# Nanobody mutations against a DUF2218 domain-containing protein

The target is a DUF2218 domain-containing protein from Alphaproteobacteria.

Target sequence: MTKTIATVPTEHGWKYVQQLCKHWSHKLEVDLGDQKGTVKFDNAIAVMTCDEAGLTVTIEAESEDLLERFKGVVSSHLDRFAFREAPLPFDWKPA

Starting nanobody, numbered sequentially: QVQLVESGGGLVQPGRSLRLSCAASGYTFDIEPMAWYRQAPGKQRELVASIDDDFTPKYADSVKGRFTISRDNGKNTVYLQMNSLKPEDTAVYYCNVDRNNYWGQGTQVTVSS

Folding the sequences together gives this model.
């Protein structure tokens, strides 16, 4: 398993997390908690948490190729929801 | 190796139609958003239309009602039906998958008398 993390300074992160979890709720296993959303893909998991500093996204995947795929899947969807401030400044770091 | 190949561009008169296709190979994009961008001379590249994996489309205001985006996940392909073309639609049109990662090389659309 390989892992990456990005923190995006946005005041609207919780809205975007809820939108993304709703988007996939009939297709994927999603869990929505207090300022936290989890999306399970077949070969990866994305965990999104929100606080005053912004939106933090952690992705864990079974390979580096899958990690690159799901970084794109998650960031592109969040950009679609965040149209007023897109592109969101994802700065992906190894975790 | 991932490739995105646009086709269907050309020179047409105003009021006519074109259908662009973008075939992806080397990877199947079944949960990524797919999009068309365009860049006219002297202008920045702009979003024309996008379509999510649930087939929800979005359009730039300048093309609403004239252009239709669609996708076929089984063929790994995104389409742009362009009707009622105007000279202002003249641009290089780019296919995009997953905004941050994969772009095609573009196809020229020229609308002129």

All structures and binding effects are computed rather than measured, and may be mistaken.

## 1. Y27T/D30Y

In the starting design, which is the first template, CDR1 residue Y27 packs against target R69, and D30 forms a salt bridge with the same arginine. The Y27T/D30Y variant is predicted to lose much of its affinity. It has no reliable binding pose, so its contacts are unknown. Removing both the ring and the negative charge beside R69 may be responsible, but the mutations cannot be separated.

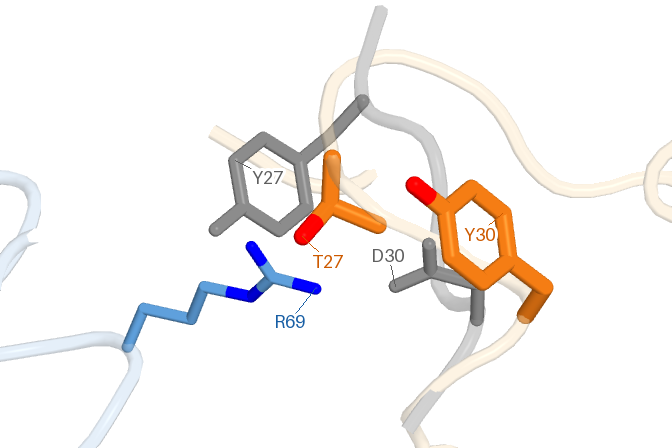
Y27T/D30Y is overlaid on the template's pose near target R69, with old side chains gray, new ones orange and target residues blue. Throughout, dashed lines are the polar contacts of just the one model drawn; a bond that most other predictions lack is treated as absent in the text.

## 2. P33I/S50Q

P33 in CDR1 rests on target helix residues S76, H77 and R80, while S50 in CDR2 hydrogen-bonds to R80. The prediction for P33I/S50Q is that binding is sharply up, and this mutant becomes the template. I33 meets the same residues as proline did, and Q50 only grazes R80. Binder I31 gains packing on target W24 and L28 but leaves F70. Isoleucine may fill its site better or let CDR1 settle differently, although neither mutation is tested alone.

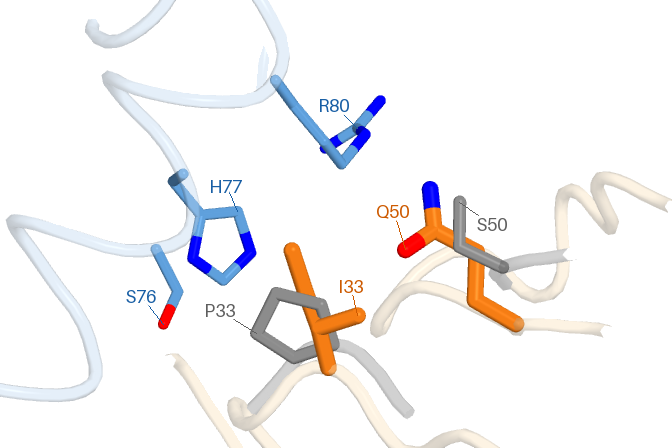
P33I/S50Q is shown with target S76, H77 and R80.

## 3. D53Y/D54Q

In CDR2, D53 hydrogen-bonds to target H23, W24 and H77 and forms a salt bridge with K27; D54 packs on H23. When D53Y/D54Q is applied, predicted binding weakens greatly, and the template is kept. No dependable pose emerges. A small carboxylate suits this cluster of hydrogen-bond donors, and a bulky, neutral tyrosine probably cannot replace it, though D54Q may contribute.

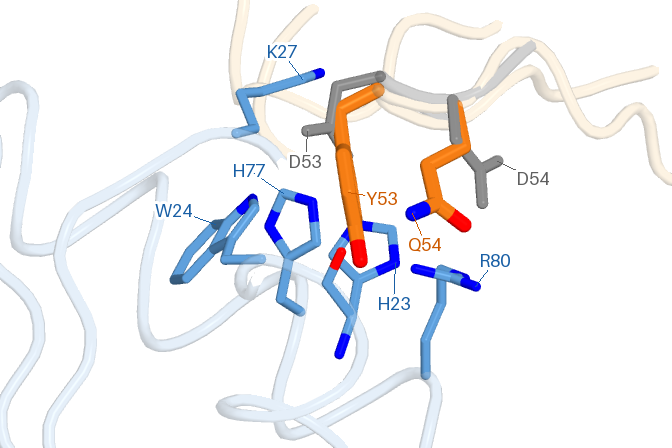
D53Y/D54Q is overlaid on the template's pose near target H23, W24, K27, H77 and R80.

## 4. D52E/D98F

D52 in CDR2 packs on target R80 and forms a salt bridge with it. D98 in CDR3 lies against target G72, V73 and S76 and hydrogen-bonds to the V73 backbone. In the D52E/D98F variant, the modelled hold on the target is far weaker, so neither mutation is retained. E52 keeps the salt bridge without the packing, and F98 makes only glancing contact. Binder Y27, T28 and D30 lose contacts with target R69, suggesting that the larger side chains shift the nanobody.

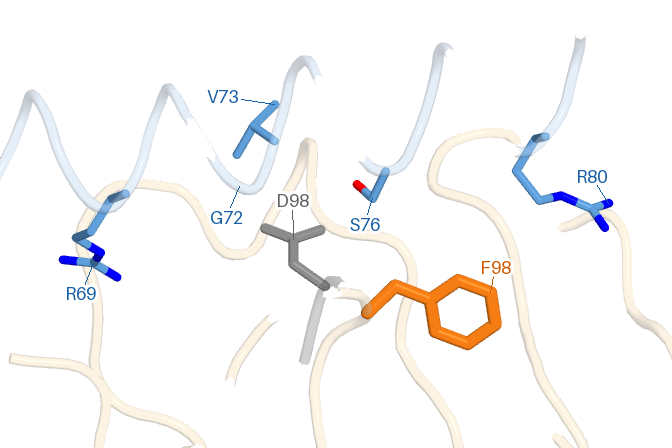
D98F is shown with target R69, G72, V73, S76 and R80.

## 5. D52E

This mutant changes only D52, the CDR2 partner of target R80. D52E probably leaves the binder binding much less tightly, and the template stands. E52 still packs and pairs with R80, but binder I31 loses target W24 and L28, and D98 loses its packing on S76. With charge conserved, the extra methylene is the likely problem. This mutation could by itself account for the preceding result.

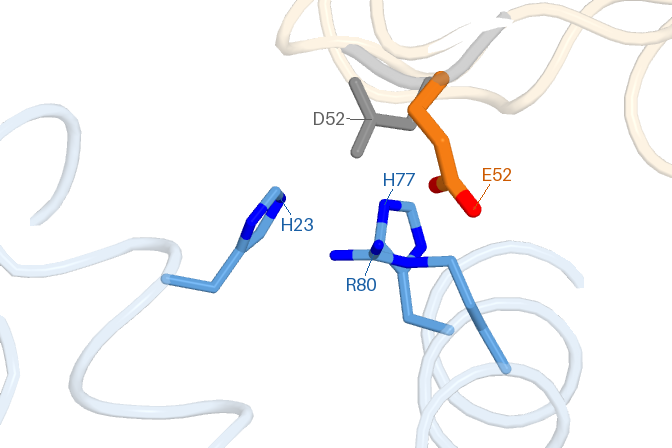
D52E is shown with target H23, H77 and R80.

## 6. I33D

I33 in CDR1 packs against target S76, H77 and R80. The binder with I33D is expected to bind less avidly than the template, which is kept. D33 gains a salt bridge to R80 but gives up the packing. Nonpolar bulk appears more valuable here than another charge pair, perhaps because a carboxylate is costly to remove from water.

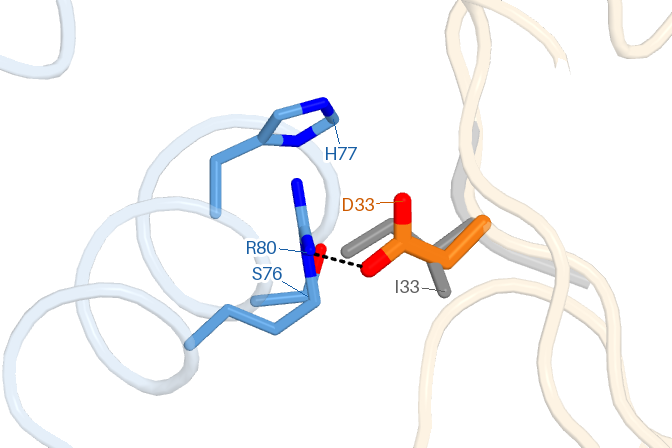
I33D is shown with target S76, H77 and R80.

## 7. Y27E/Y102E

Y27 in CDR1 packs on target R69, which Y102 in CDR3 only brushes. The Y27E/Y102E variant is predicted to lose affinity and is set aside. Neither glutamate pairs with the arginine: E27 grazes target N43, and E102 has no stable contact. Binder T28 and D30 also lose their bonds to R69. The tyrosines may help position this arginine in a way that added charge does not.

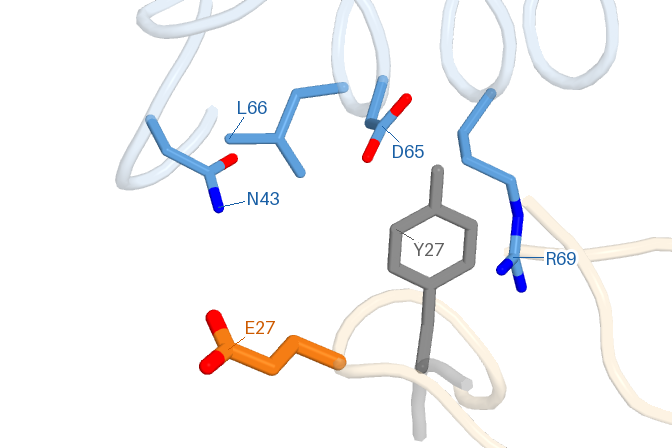
Y27E is shown with target N43, D65, L66 and R69.

## 8. T28L/D98R

T28 in CDR1 makes a backbone hydrogen bond to target R69, and D98 in CDR3 contacts target G72, V73 and S76. For T28L/D98R, computed binding is roughly flat, and the template stays. L28 packs on target R69 and F70, while R98 skims G72 and S76. Binder Y27 and D30 lose their R69 contacts. Gains and losses may cancel, so neither mutation is shown to be neutral alone.

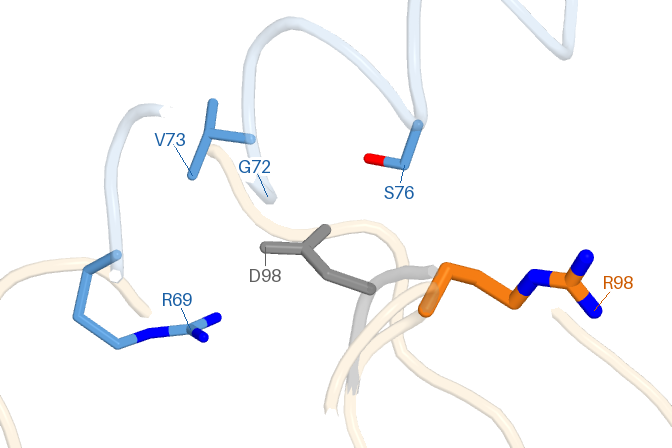
D98R is shown with target R69, G72, V73 and S76.

## 9. I33V/N101E

I33 covers target S76, H77 and R80, whereas N101 in CDR3 has no lasting contact. With I33V/N101E applied, binding is predicted to weaken, and the template is unchanged. The shorter V33 reaches only S76, and E101 lies against the like-charged target E68. Reduced packing, charge repulsion or both could explain the decline.

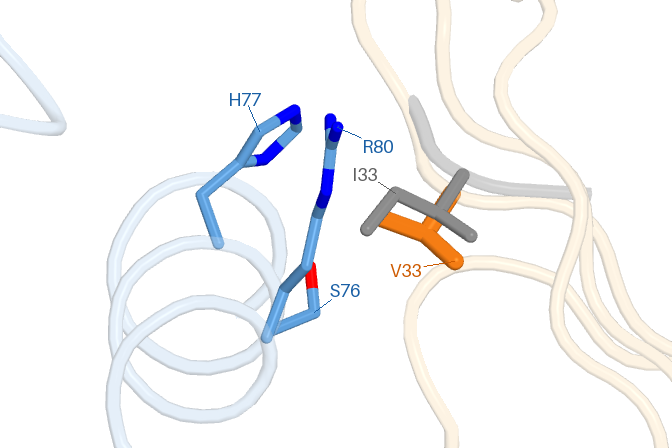
I33V is shown with target S76, H77 and R80.

## 10. D52W/D54N

In CDR2, D52 forms its salt bridge with target R80, and D54 rests on target H23. In the D52W/D54N variant, the predicted hold is much weaker, so the template remains. W52 packs on target H77, R80 and F81 but cannot form the salt bridge, and N54 makes only slight contact with H23 and H26. Binder D53 loses its hydrogen bond to H77. Together with D52E, this suggests that position 52 has little room for a larger residue, although D54N is not excluded as a cause.

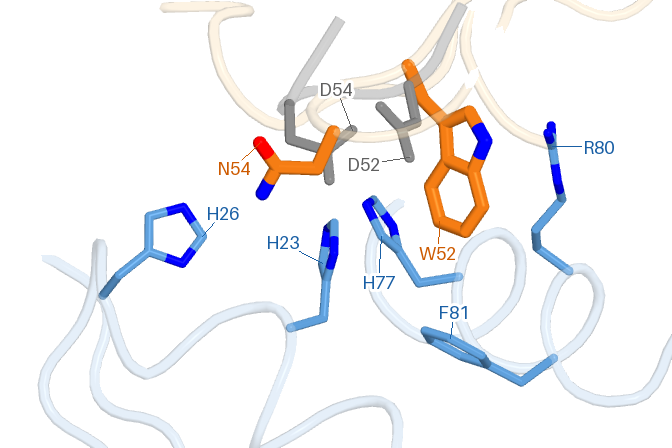
D52W/D54N is shown with target H23, H26, H77, R80 and F81.

## 11. T56N

T56 in CDR2 makes no steady contact with the target in the template. T56N probably leaves the binder binding more tightly, and this mutant becomes the template. N56 makes a backbone hydrogen bond to target R80. Binder Q50 now packs on and hydrogen-bonds to that arginine, and D54 gains a hydrogen bond to target H26. Asparagine tolerates backbone angles that threonine disfavors, so it may help CDR2 fit around R80.

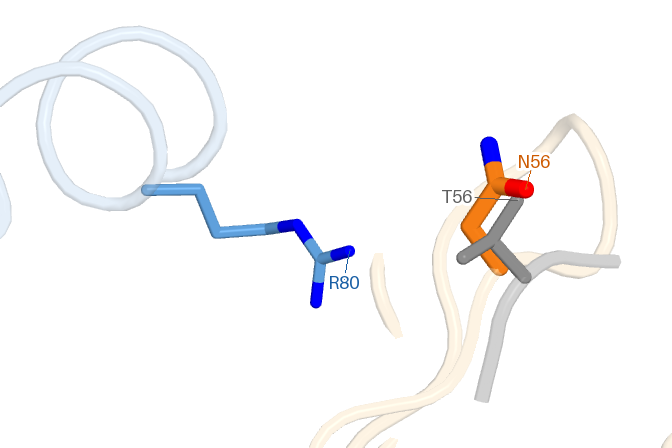
T56N is shown with target R80.

## 12. I31L

I31 in CDR1 packs on target W24 and V73. The binder with I31L is expected to bind about as avidly as the template, and the mutation is not adopted here. L31 keeps V73 and exchanges W24 for F41 on a target strand. This hydrophobic patch appears to accept either isomer.

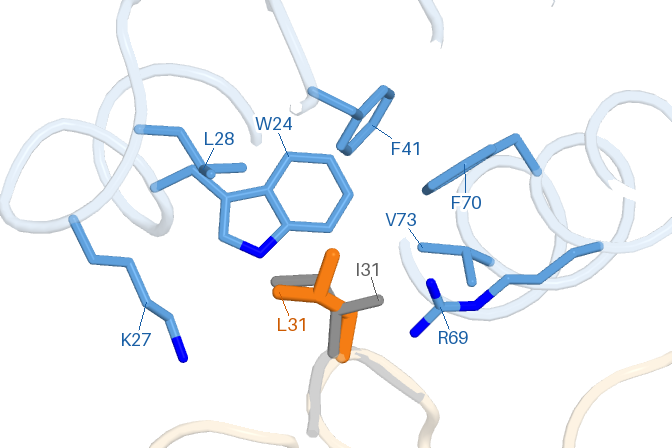
I31L is shown with target W24, K27, L28, F41, R69, F70 and V73.

## 13. I33P/Q50S

I33 packs on target S76, H77 and R80, and Q50 both packs on and hydrogen-bonds to R80. The I33P/Q50S variant, which restores the starting residues, is predicted to lose a great deal of affinity and is dropped. Its pose is too uncertain to assign contacts. The result supports the value of the I33 and Q50 pair, even with N56 present, without dividing the credit between them.

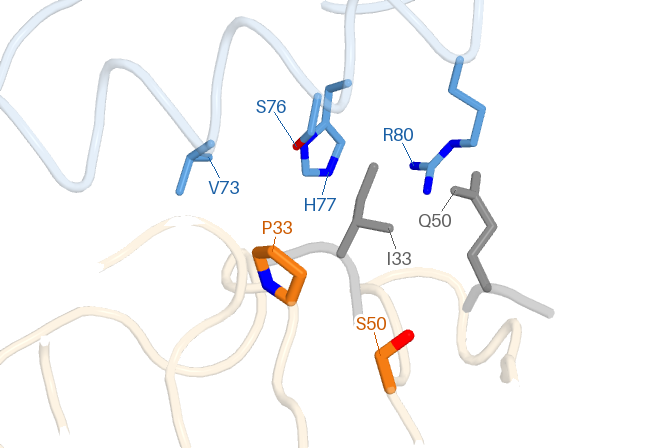
I33P/Q50S is shown with target V73, S76, H77 and R80.

## 14. I31L/D98M

I31 touches target W24 and V73, while D98 packs on target G72, V73 and S76 and hydrogen-bonds to the V73 backbone. For I31L/D98M, predicted binding is up, and the mutant becomes the template. L31 again packs on F41 and V73. M98 only skims G72 and S76, and binder R99 gains packing on G72. Because I31L alone makes little difference, D98M probably supplies the gain, by itself or in concert with L31. Its sparse contacts do not explain why, though a neutral side chain may be easier to shield from water.

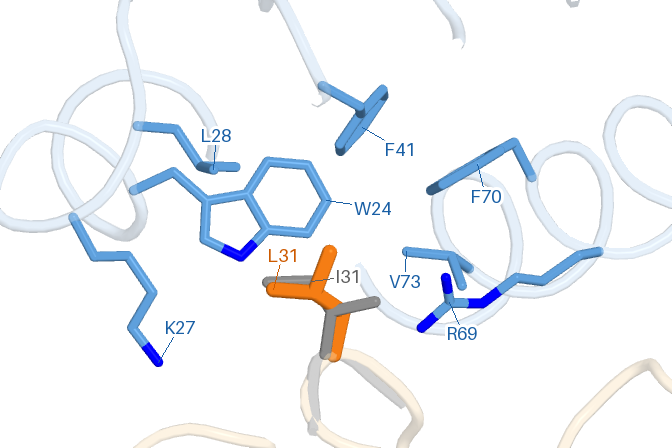
I31L is shown with target W24, K27, L28, F41, R69, F70 and V73.

## 15. Q50W/D54N

Q50 packs on and hydrogen-bonds to target R80. D54 now hydrogen-bonds to target H23 and H26 and forms a salt bridge with K27. When Q50W/D54N is applied, modelled binding weakens, and the template is retained. W50 keeps only the packing, and binder N56 loses its bond to R80. N54 hydrogen-bonds to H23, H26 and K27 without the salt bridge. Crowding around R80 or the lost charge could be responsible.

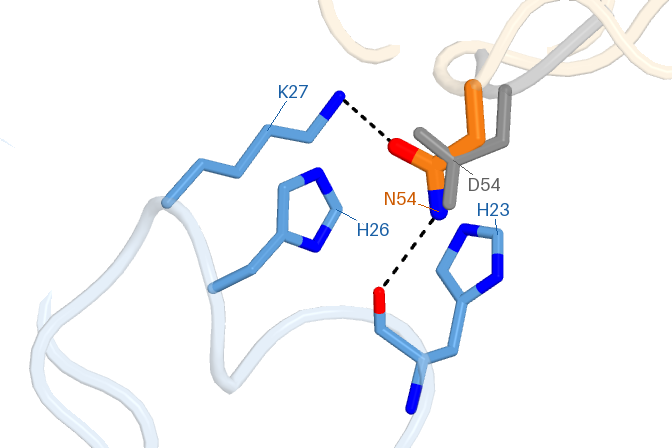
D54N is shown with target H23, H26 and K27.

## 16. M98E

M98 in CDR3 lightly touches target G72 and S76. In the M98E variant, the computed hold is weaker, so methionine stays. E98 makes similarly faint contact, but binder Y27, T28 and D30 lose their interactions with target R69. Since aspartate also appears less favorable than methionine, negative charge probably suits this position poorly, perhaps through an indirect effect on the pose.

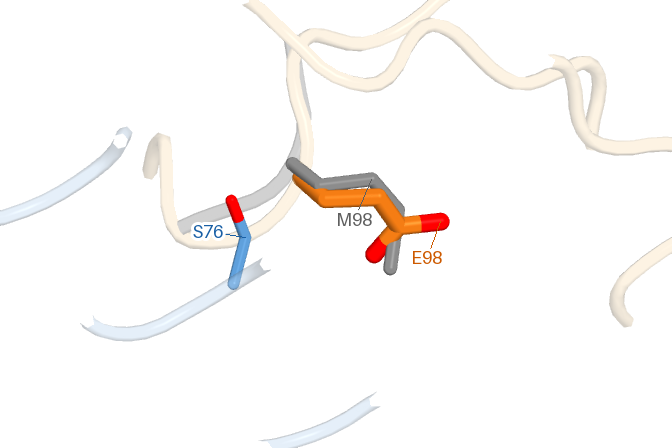
M98E is shown with target S76.

## 17. E32V/I33L

In CDR1, E32 forms a salt bridge with target R69 and packs on V73, while I33 lies on target S76, H77 and R80. E32V/I33L probably leaves the binder binding far less tightly, and the template stands. L33 keeps isoleucine's partners, but V32 loses the salt bridge and scarcely reaches V73. Binder T28 and D30 also lose their bonds to R69. These contacts implicate E32V, although a cost from leucine's different shape remains possible.

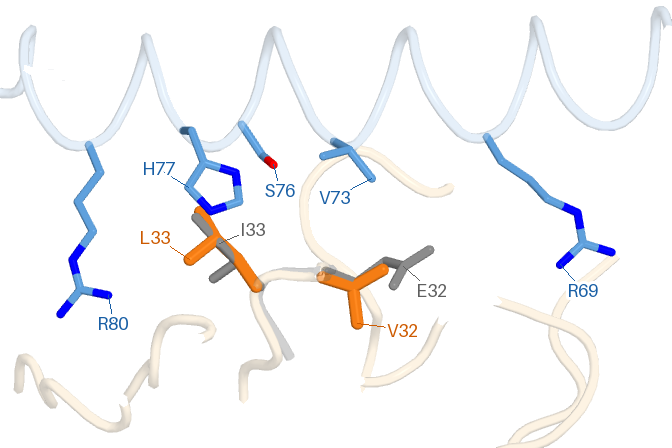
E32V/I33L is shown with target R69, V73, S76, H77 and R80.

## 18. I33R/R99Y

I33 packs on target S76, H77 and R80. R99 in CDR3 packs on target G72, S75, S76 and F90, forms a salt bridge with D79 and hydrogen-bonds to the L88 backbone. The binder with I33R/R99Y is expected to bind much less avidly than the template and is not kept. No credible pose is obtained. R33 would put positive charge beside target R80, and Y99 could not pair with D79, so either may be at fault.

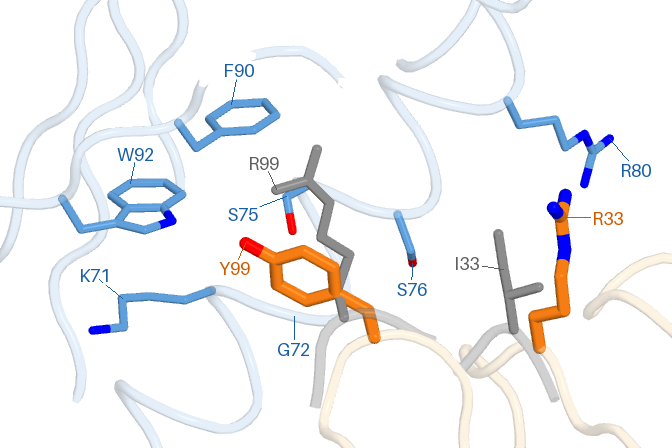
I33R/R99Y is shown with target K71, G72, S75, S76, R80, F90 and W92.

## 19. D54G

D54 in CDR2 packs on and hydrogen-bonds to target H23 and H26 and forms a salt bridge with K27. The D54G variant is predicted to keep roughly the template's affinity and does not replace it. G54 barely reaches H23 and K27, while binder L31 gains packing on target F70. The aspartate's bonds may add little net benefit, or glycine's flexibility may offset their loss. This casts some suspicion on the partner mutations in the earlier double mutants at position 54.

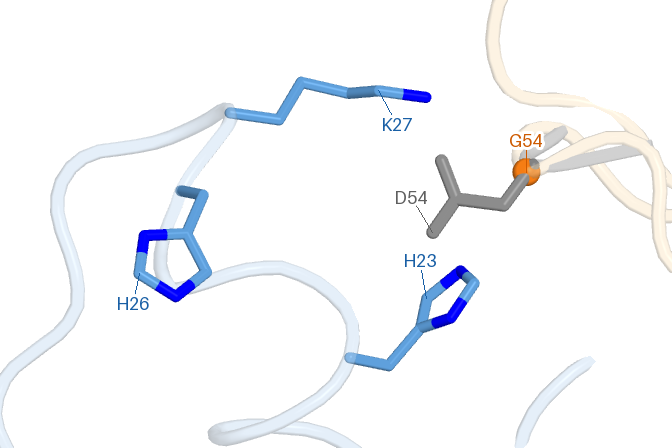
D54G is shown with target H23, H26 and K27.

## Final design and target preferences

The best design is mutant 14, which carries I31L/P33I/S50Q/T56N/D98M. Its interface is modelled with confidence, and its predicted binding is far stronger than that of the starting nanobody.

Final sequence: QVQLVESGGGLVQPGRSLRLSCAASGYTFDLEIMAWYRQAPGKQRELVAQIDDDFNPKYADSVKGRFTISRDNGKNTVYLQMNSLKPEDTAVYYCNVMRNNYWGQGTQVTVSS

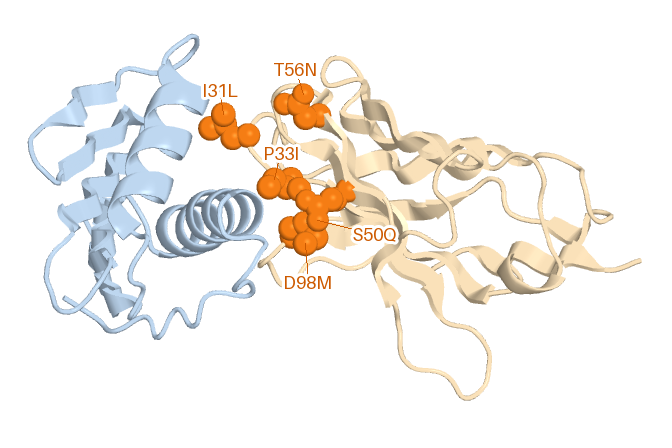
The final complex shows the target in pale blue and the binder in pale orange, with side chains that differ from the start as orange spheres.

The predictions favor a binder that surrounds target R69 and R80 and covers the helical surface between them. At R69, they favor aromatic Y27 with acidic D30 and E32. At R80, they favor a short acid at binder position 52, isoleucine at 33, and the amides Q50 and N56. Binder position 31 accepts isoleucine or leucine against target V73, and position 98 favors methionine over either acid.

Binder D53 appears to need its small carboxylate for target H23, W24, K27 and H77, and R99 its length and positive charge for target D79 and the nearby loop. Support for these two, and for positions 27, 30, 32 and 50, comes only from contacts and double mutants. Position 54 tolerates glycine.

The predictions argue against enlarging binder position 52, placing charge at 33, acidifying 98 or stripping partners from target R69. An acid at binder position 101, beside target E68, is also suspect. A new salt bridge does not ensure better predicted binding, particularly when it replaces close packing.